The starting design is an antibody Fv, made of a heavy chain (HC) and a light chain (LC), that sits against a helical stretch and the neighbouring loops and strand of a stress-response A/B barrel domain-containing protein from Actinomycetes.

Target sequence: MITHMLVFRFRDDLPPGAAESVLAELETFPSRYPAMRNWRSGVNVSTRDTSMTHGFVVEFPTEQDLLDYLHSDSHERFVRERWRPVIERQAIVSLPTAGDAQPIERGHR

Starting design: VH: QVQLVQSGAEVKKPGSSVKVSCKASGGNFNLYAINWVRQAPGQGLEWMGGIKPYHGRTNYAQKFQGRVTITADKSTSTAYMELSSLRSEDTAVYYCARNLHPEYYGYGRLAVWGQGTTVTVSS VL: QSVLTQPPSASGTPGQRVTISCSGSSSNNDLIGFNWYQQLPGTAPKLLIYDDRFRPSGVPDRFSGSKSGTSASLAISGLQSEDEADYYCAAEDFKTKTVVFGGGIKLTVL

Structure prediction before any mutation:
């Protein structure tokens, strides 16, 4: 089981509704990608670090399932056409379930 | 630290082909796009095309469509660019360059460059 | 087909702020992710700015980028003699999935 997490913030110069449109499309991801499990998303309510305003977390049964999602045509299209134009900053982490699996993307494999 | 090492200089006759190699060391070769950029003497940079190694997908600038073929060998972490039907105006330095971010973010953001390969086409 | 246009040259004196422009010209106007490269004579280009405004690690903060519509700008504050180089803008054509470079601009530091 791999936990895939993003935290992000939108550009400040977007027209009204642009960010909300992208968020709405993100909410369709569990239906679009059947390998996704336990999808959660929301606004960052932390008072300590406000550099990122939104996030989502989702699980994949295997590392291969995560890679198939990342390299799928639909995901590449979304990143190019919808994501890159609106995102100012992001951070991405993919973690194995504790004690079960190897971390995804080791840089040497 | 990611490095790109290209094959050596080539001298070619018009009408022939050239194949330049670009060997990557370090990092995740099959997750990052390799771009090919050329520069004729005294001229600007010109993007020729690129490859996304994960599925082997390629895209080419319209000017080179039909003459350029870009491939990748995941087992050797090496990309190749072949330019056919060479003309004297193809005399240039040919660079490979790797994206800063994974290939599903598109092409460009060329953070790592090879040393360049000089190709001379003499008539 | 997308085209990026840069003036052929610019100049400034040490300590000055210089702005270098890049203008998009496309029937579809699908250029995204403006990048800037510095090229010193006889060397490969170096990425200075990516995705309009971000600096890679190791690039001094006196280099900054911005975008307005289909046009991009590179600003260099506190100009230094070692900033004398060729500067290229580039962007991805989102529709064709290709990259376009501008013609380059030679910056002279007097």
């Amino acid at each position: 089981m791999i936990t895939h997490m993003l935290v992000f913030r939108f550009r400040d110069d977007l027209p009204p509704g642009a960010a909300e449109s992208v968020l709405a499309e993100l909410e369709t991801f569990p239906s679009r990608y059947p390998a996704m499990r336990n999808w959660r998303s929301g606004v960052n309510v932390s008072t300590r670090d406000t550099s990122m305003t939104h996030g989502f977390v989702v699980e994949f049964p295997t590392e291969q399932d995560l890679l198939d999602y990342l390299h799928s045509d639909s995901h590449e299209r979304f990143v190019r056409e919808r994501w890159r134009p609106v995102i100012e900053r992001q951070a991405i982490v993919s973690l194995p379930t504790a004690g079960d699996a190897q971390p995804i993307e080791r840089g040497h494999r | 630290q990611v490095q790109l090492v290209q094959s050596g200089a080539e001298v070619k006759k018009p009408g022939s082909s050239v194949k330049v190699s670009c060997k990557a060391s370090g990092g995740n070769f099959n997750l990052y796009a390799i771009n090919w950029v050329r520069q004729a003497p005294g001229q600007g940079l010109e993007w020729m095309g690129g490859i996304k190694p994960y599925h082997g997908r390629t895209n080419y600038a319209q000017k080179f469509q039909g003459r350029v073929t870009i491939t990748a060998d995941k087992s050797t972490s090496t990309a190749y660019m072949e330019l056919s039907s060479l003309r004297s105006e193809d005399t240039a330095v040919y660079y490979c360059a790797r994206n800063l971010h994974p290939e599903y973010y598109g092409y460009g953001r060329l953070a790592v460059w090879g040393q360049g390969t000089t190709v001379t086409v003499s008539s | 087909q997308s085209v990026l246009t840069q003036p052929p040259s610019a100049s400034g004196t040490p300590g000055q702020r210089v702005t270098i422009s890049c203008s998009g010209s496309s029937s579809n106007n699908d250029l995204i992710g403006f990048n800037w490269y510095q090229q010193l004579p006889g060397t490969a280009p170096k990425l200075l700015i990516y995705d309009d405004r971000f600096r890679p690690s190791g690039v001094p903060d006196r280099f900054s980028g911005s975008k307005s519509g289909t046009s991009a700008s590179l600003a260099i504050s506190g100009l230094q003699s070692e900033d004398e180089a060729d500067y290229y803008c580039a962007a991805e054509d989102f529709k064709t999935k290709t990259v376009v470079f501008g013609g380059g601009i030679k910056l002279t530091v007097l």

Every structure here is computer-generated, and every effect on binding is predicted from those structures, not measured. Residues are numbered sequentially along each chain, not by an antibody scheme.

In CDR-H2, HC Tyr54 and His55 rest on target His71, while HC Lys52 and Arg57 form salt bridges with an acidic patch made of target Asp73 and Glu76. In CDR-H3, HC Tyr104 and Tyr105 cover the surface from target Leu70 to Arg84. LC Asp51 and Glu92 both pair with target Arg84, and LC Phe94 and Lys97 lie against target Arg80.

## HC G27P

Would HC G27P strengthen the binder's grip on the target?

Result: No, it is predicted to weaken the grip, so the starting design remains the parent, the best design so far. HC Gly27, in CDR-H1, has no steady contact with the target, and the proline variant cannot be placed reliably. Contacts do not explain the loss, though proline may forbid a loop shape that flexible glycine allows.

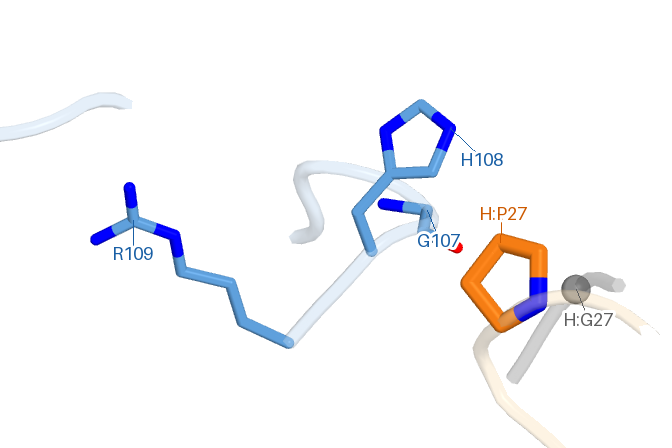
HC G27P laid onto the parent's pose near target Gly107, His108 and Arg109, with the old residue in gray, the new one in orange and the target's residues in blue. The close-ups each come from a single predicted structure, whose polar contacts are dashed; a bond that most other predictions lack is treated as absent in the text.

## LC R53W

Does LC R53W make the association with the target less stable?

Result: Yes, the association is predicted to be less stable, and the parent stays. LC Arg53, in CDR-L2, forms a salt bridge with Glu88 on a target strand, although it also sits near the positive target Arg11. With tryptophan, no dependable pose emerges. Losing the bridge probably costs more than relieving the repulsion gains.

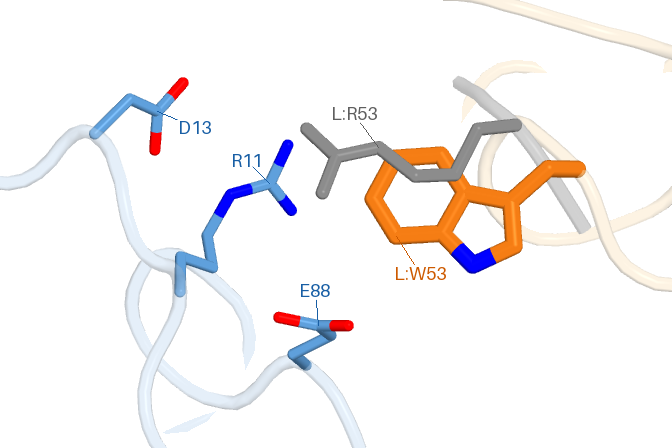
LC R53W with target Arg11, Asp13 and Glu88.

## HC G106W

Does HC G106W render the antibody less effective at binding?

Result: Yes, it is predicted to be far less effective, and it is dropped. HC Gly106, in CDR-H3, only grazes target Arg84, and the variant settles into no clear binding position. A bulky side chain may not fit here, or the loop may need glycine's backbone freedom.

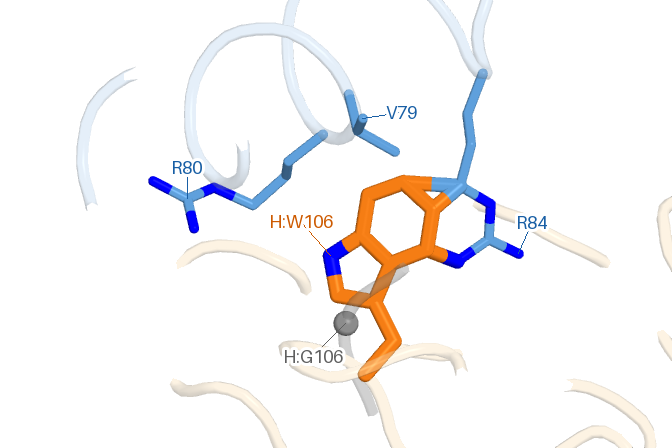
HC G106W with target Val79, Arg80 and Arg84.

## HC R109D + LC K97D

Is the HC R109D + LC K97D variant predicted to be the better binder?

Result: Yes, it is predicted to be better, and it becomes the parent. LC Lys97, in CDR-L3, lies against Arg80 on a target helix, putting two positive charges together. Aspartate keeps that packing and turns the repulsion into a salt bridge. HC Arg109, in CDR-H3, sits near another positive charge, target Arg84, whereas aspartate there makes no lasting contact. Elsewhere, HC Tyr105 loses its hydrogen bond to target Gln90. Better charge matching is a plausible cause, but this variant cannot divide the credit between its mutations.

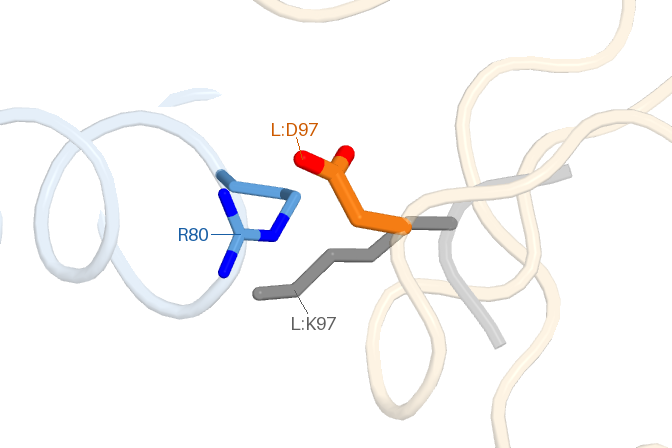
LC K97D with target Arg80.

## LC E92D

How does LC E92D compare with the parent?

Result: It probably matches the parent in predicted binding, and it is not carried forward. Glutamate and the shorter aspartate both form a salt bridge from this CDR-L3 position to target Arg84, so the charge seems to matter more than the reach. Small changes elsewhere, including a restored hydrogen bond from HC Tyr105 to target Gln90, bring no net gain.

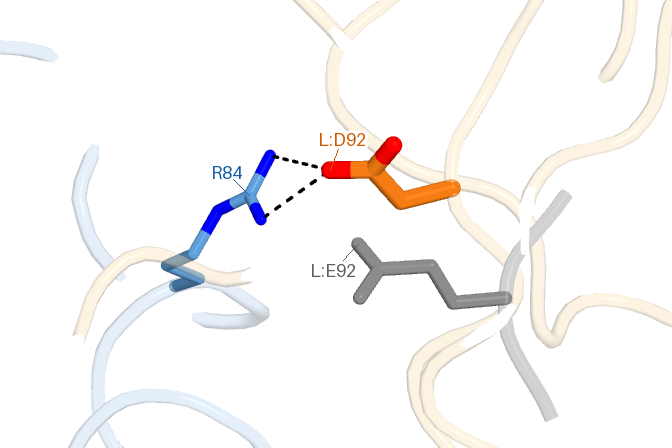
LC E92D with target Arg84.

## LC R53Y

Is the interaction with the target likely to be reinforced by LC R53Y?

Result: No, the prediction is that it is undermined, and the parent is kept. LC Arg53 both lies against target Glu88 and pairs with its charge. Tyrosine gives up these contacts and leans on target Arg89 instead, while LC Phe94 gains a contact with target Pro85. As with tryptophan, an aromatic ring appears to be a poor exchange for the salt bridge.

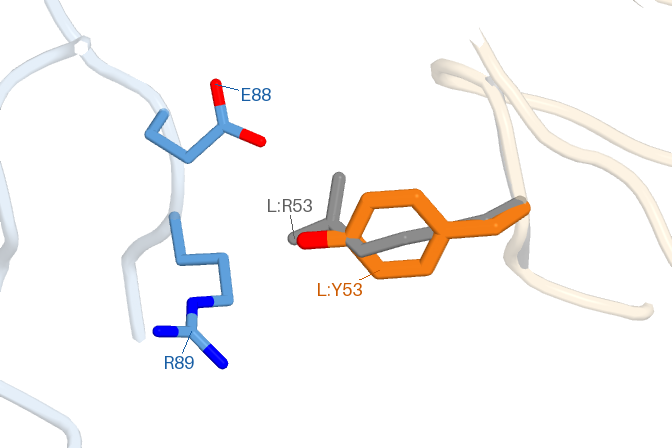
LC R53Y with target Glu88 and Arg89, the parent laid onto the variant's pose.

## HC Y105E

Would HC Y105E tighten the binder's hold on the target?

Result: No, predicted binding stays roughly where it was, and the parent keeps its tyrosine. HC Tyr105, in CDR-H3, rests on target Val79 and Arg84 and makes a backbone hydrogen bond to the latter. Glutamate loses the packing but retains the bond, and HC Tyr104 loses touch with target His75. The ring may contribute little, or a negative charge near target Arg84 may offset its loss, although no salt bridge appears.

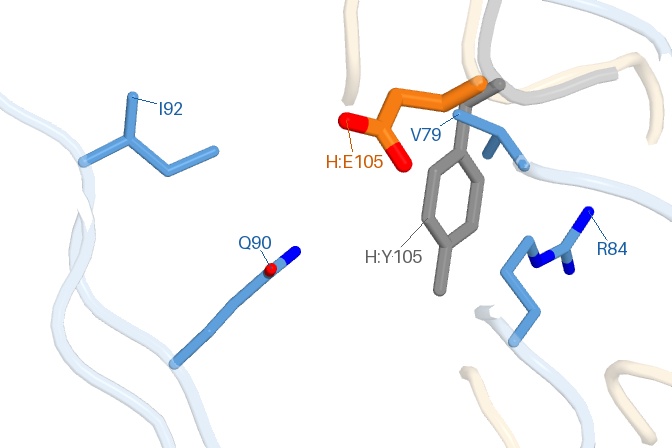
HC Y105E with target Val79, Arg84, Gln90 and Ile92.

## HC Y54R + Y104R

Does HC Y54R + Y104R make the complex less stable?

Result: Yes, it is predicted to be far less stable, and neither mutation is kept. In the parent, HC Tyr54 in CDR-H2 hydrogen-bonds to target Gln64 and Asp68 and lies over Leu67 and His71. HC Tyr104 in CDR-H3 covers target Leu70, His71, His75 and Glu76. With two arginines, the antibody has no trustworthy pose. Flexible, charged side chains probably cannot replace rings on this largely helical surface, though either mutation could account for most of the damage.

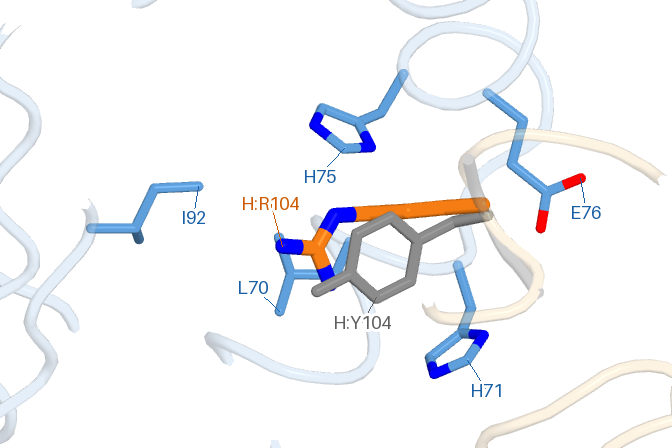
HC Y104R laid onto the parent's pose, with target Leu70, His71, His75, Glu76 and Ile92.

## LC F94K

Does LC F94K render the antibody less effective at binding?

Result: No, it is predicted to be more effective, and this variant is the new parent. LC Phe94, in CDR-L3, touches target Arg80 and Glu81 and makes a backbone hydrogen bond to Arg80. Lysine keeps both interactions with target Arg80 but not the contact with Glu81, and HC Arg57 now packs against target Asp73. Lysine may suit this charged surface better than a hydrophobic ring does, but it forms no salt bridge, and the contacts do not clearly explain the gain.

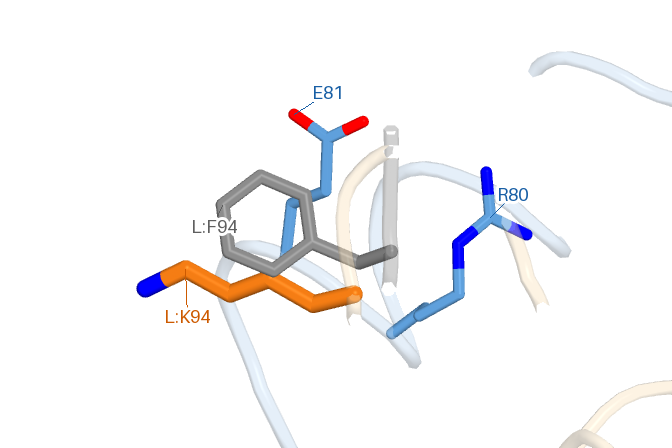
LC F94K with target Arg80 and Glu81.

## HC E103D

Is the HC E103D variant predicted to bind better than the parent?

Result: No, it is predicted to be comparable, so the parent stands. HC Glu103, in CDR-H3, rests on target His71 and hydrogen-bonds to it, while sitting near the negative target Glu76. Aspartate loses the packing but keeps both the bond and the unfavourable charge, which may be why so little changes.

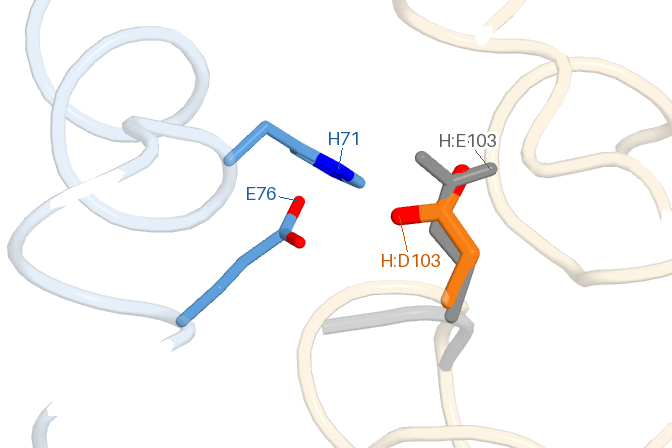
HC E103D with target His71 and Glu76.

## LC D51T

How does LC D51T fare against the parent?

Result: It probably underperforms the parent in predicted binding, and it is set aside. LC Asp51, in CDR-L2, is one of two acids paired with Arg84 on a target loop. Threonine still touches that arginine but cannot form a salt bridge. The pose shifts, and HC Arg57 no longer packs against target Asp73. Target Arg84 seems to favor having both acidic partners.

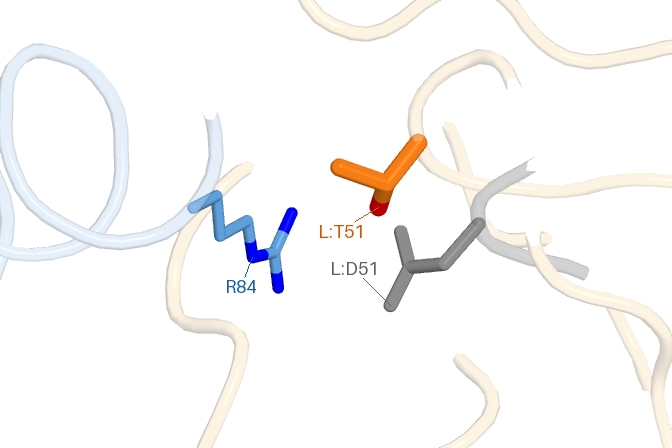
LC D51T with target Arg84.

## HC G106L + LC D97L

Is the interaction likely to be reinforced by HC G106L + LC D97L?

Result: No, it is predicted to be severely undermined, and the parent is unchanged. LC Leu97 loses the aspartate's salt bridge and scarcely reaches target Arg80. HC Leu106 presses on target Glu76, whereas glycine only brushes Arg84. The antibody moves, gaining some contacts with target His71 and Val79 but losing the hydrogen bond from HC Glu103 to His71. Both the missing bridge and the added bulk in CDR-H3 may hurt, the latter in line with HC G106W, but their shares are unknown.

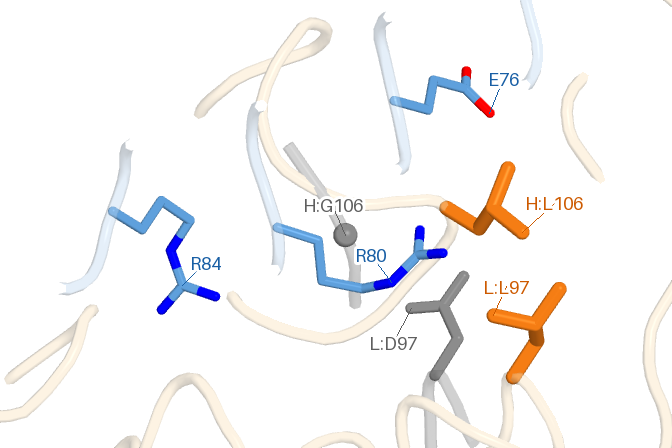
HC G106L + LC D97L with target Glu76, Arg80 and Arg84.

## HC D109R

Would HC D109R strengthen the binder's grip?

Result: Yes, it is predicted to strengthen binding, and the variant becomes the parent, with the starting arginine restored. Neither residue at this CDR-H3 position holds a steady target contact here, so the effect is probably indirect. The pose changes: HC Tyr54 gains packing against target Asp68 and a hydrogen bond to its backbone, and HC Tyr104 gains a hydrogen bond to target Arg84. HC Glu103 leaves target His71 and escapes the like charge of Glu76. This suggests that LC K97D drives the gain from HC R109D + LC K97D, although the background now also includes LC F94K.

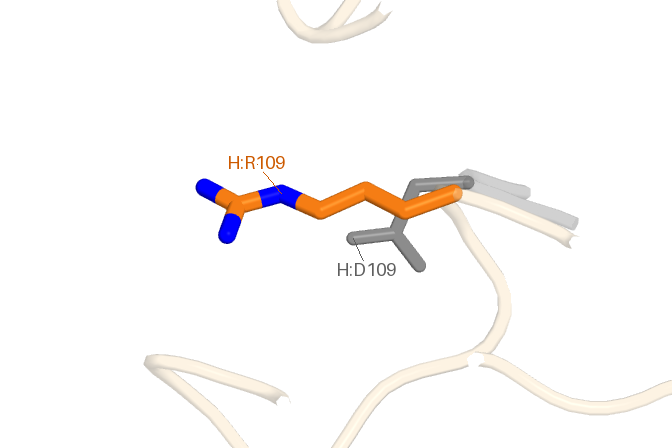
HC D109R, with no target residue near enough to be drawn.

## HC R57K + E103N

Does HC R57K + E103N make the association less stable?

Result: Yes, the modelled association is less stable, and both mutations are dropped. In CDR-H2, HC Lys57 replaces the arginine's packing against target Asp73 with a salt bridge. In CDR-H3, HC Asn103 rests on target His71, whereas glutamate only skims Gln90 and Ile92. These look like gains, but HC Tyr104 leaves target Arg84 for Leu70, His75 and Glu76, and HC Tyr54 loses its packing against target Asp68. That rearrangement may outweigh the new contacts, and neither mutation can be blamed alone.

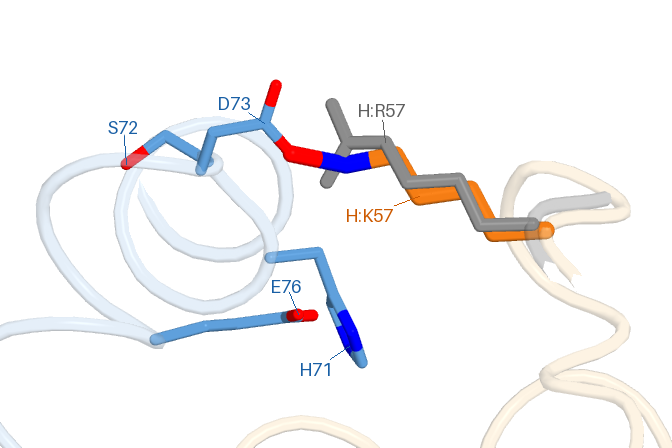
HC R57K with target His71, Ser72, Asp73 and Glu76.

## HC Y54N + LC E92D

Does HC Y54N + LC E92D leave the antibody less effective at binding?

Result: Yes, it is predicted to be far less effective, and the parent is retained. HC Tyr54 spans target Gln64, Leu67, Asp68 and His71, but the smaller asparagine touches and hydrogen-bonds to His71 alone. The pose shifts, bringing HC Arg109 near the like charge of target Arg84 and breaking the hydrogen bond from HC Tyr104 to that residue. LC Asp92 keeps the salt bridge to target Arg84. Since LC E92D alone is neutral in an earlier parent, the loss of the tyrosine is the likely cause.

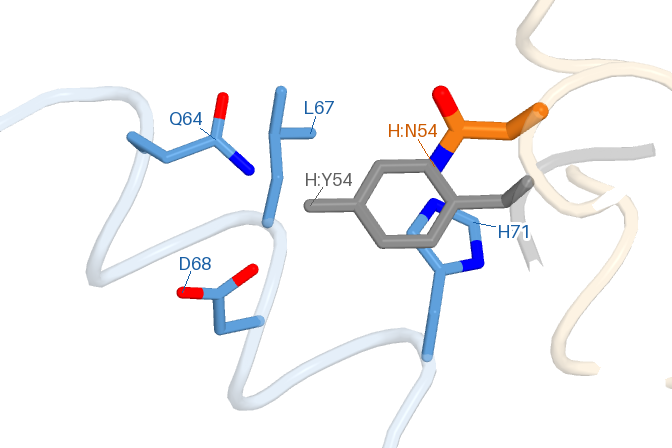
HC Y54N with target Gln64, Leu67, Asp68 and His71.

## LC R53W in the current parent

Is the LC R53W variant predicted to be the better binder in this background?

Result: No, it is predicted to be worse, and the arginine stays. LC Arg53 now holds target Glu88 through both a salt bridge and a hydrogen bond to its backbone. Tryptophan lies against target Arg11 and Glu88 but makes neither bond, and as the antibody shifts, HC Tyr54 loses part of its contact with target Asp68. Aromatic packing again seems unable to replace the charge pair.

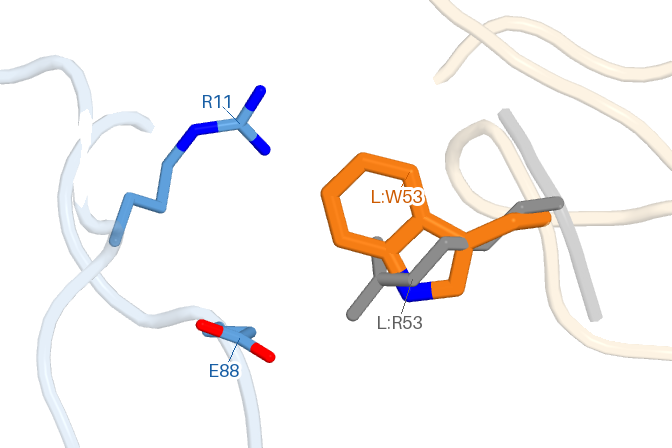
LC R53W with target Arg11 and Glu88.

## What does this target want from a binder?

The best design overall differs from the start by LC F94K + K97D. It is predicted to bind far better than the starting design, and its interface is modelled with confidence.

Final design: VH: QVQLVQSGAEVKKPGSSVKVSCKASGGNFNLYAINWVRQAPGQGLEWMGGIKPYHGRTNYAQKFQGRVTITADKSTSTAYMELSSLRSEDTAVYYCARNLHPEYYGYGRLAVWGQGTTVTVSS VL: QSVLTQPPSASGTPGQRVTISCSGSSSNNDLIGFNWYQQLPGTAPKLLIYDDRFRPSGVPDRFSGSKSGTSASLAISGLQSEDEADYYCAAEDKKTDTVVFGGGIKLTVL

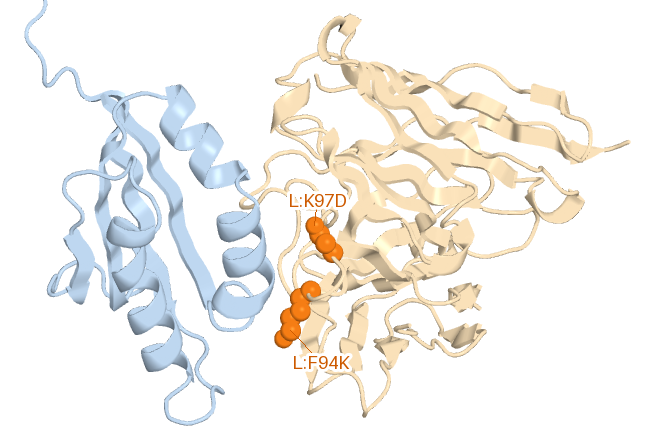
The whole final complex, with the target in pale blue, the binder in pale orange and the side chains of LC F94K + K97D as orange spheres.

On the light chain, the predictions favor charges that complement the target's: an aspartate at LC 97 for target Arg80, acids at LC 51 and LC 92 for target Arg84, and an arginine at LC 53 for target Glu88. Either acid serves at LC 92, and lysine is preferred to phenylalanine at LC 94.

On the heavy chain, they favor a tyrosine at HC 54, which can both pack and hydrogen-bond along the target helix from Gln64 to His71. HC Tyr104 also looks worth keeping, though it is never changed alone. Arginine is preferred to aspartate at HC 109, apparently through its effect on the pose, while HC Y105E and E103D are tolerated in the parents where they are tried.

The predictions argue against aromatic rings at LC 53, removing the acid at LC 51, bulk in place of HC Gly106 and proline in place of HC Gly27. They also favor judging a mutation by the whole interface, since a new local contact can come with losses elsewhere.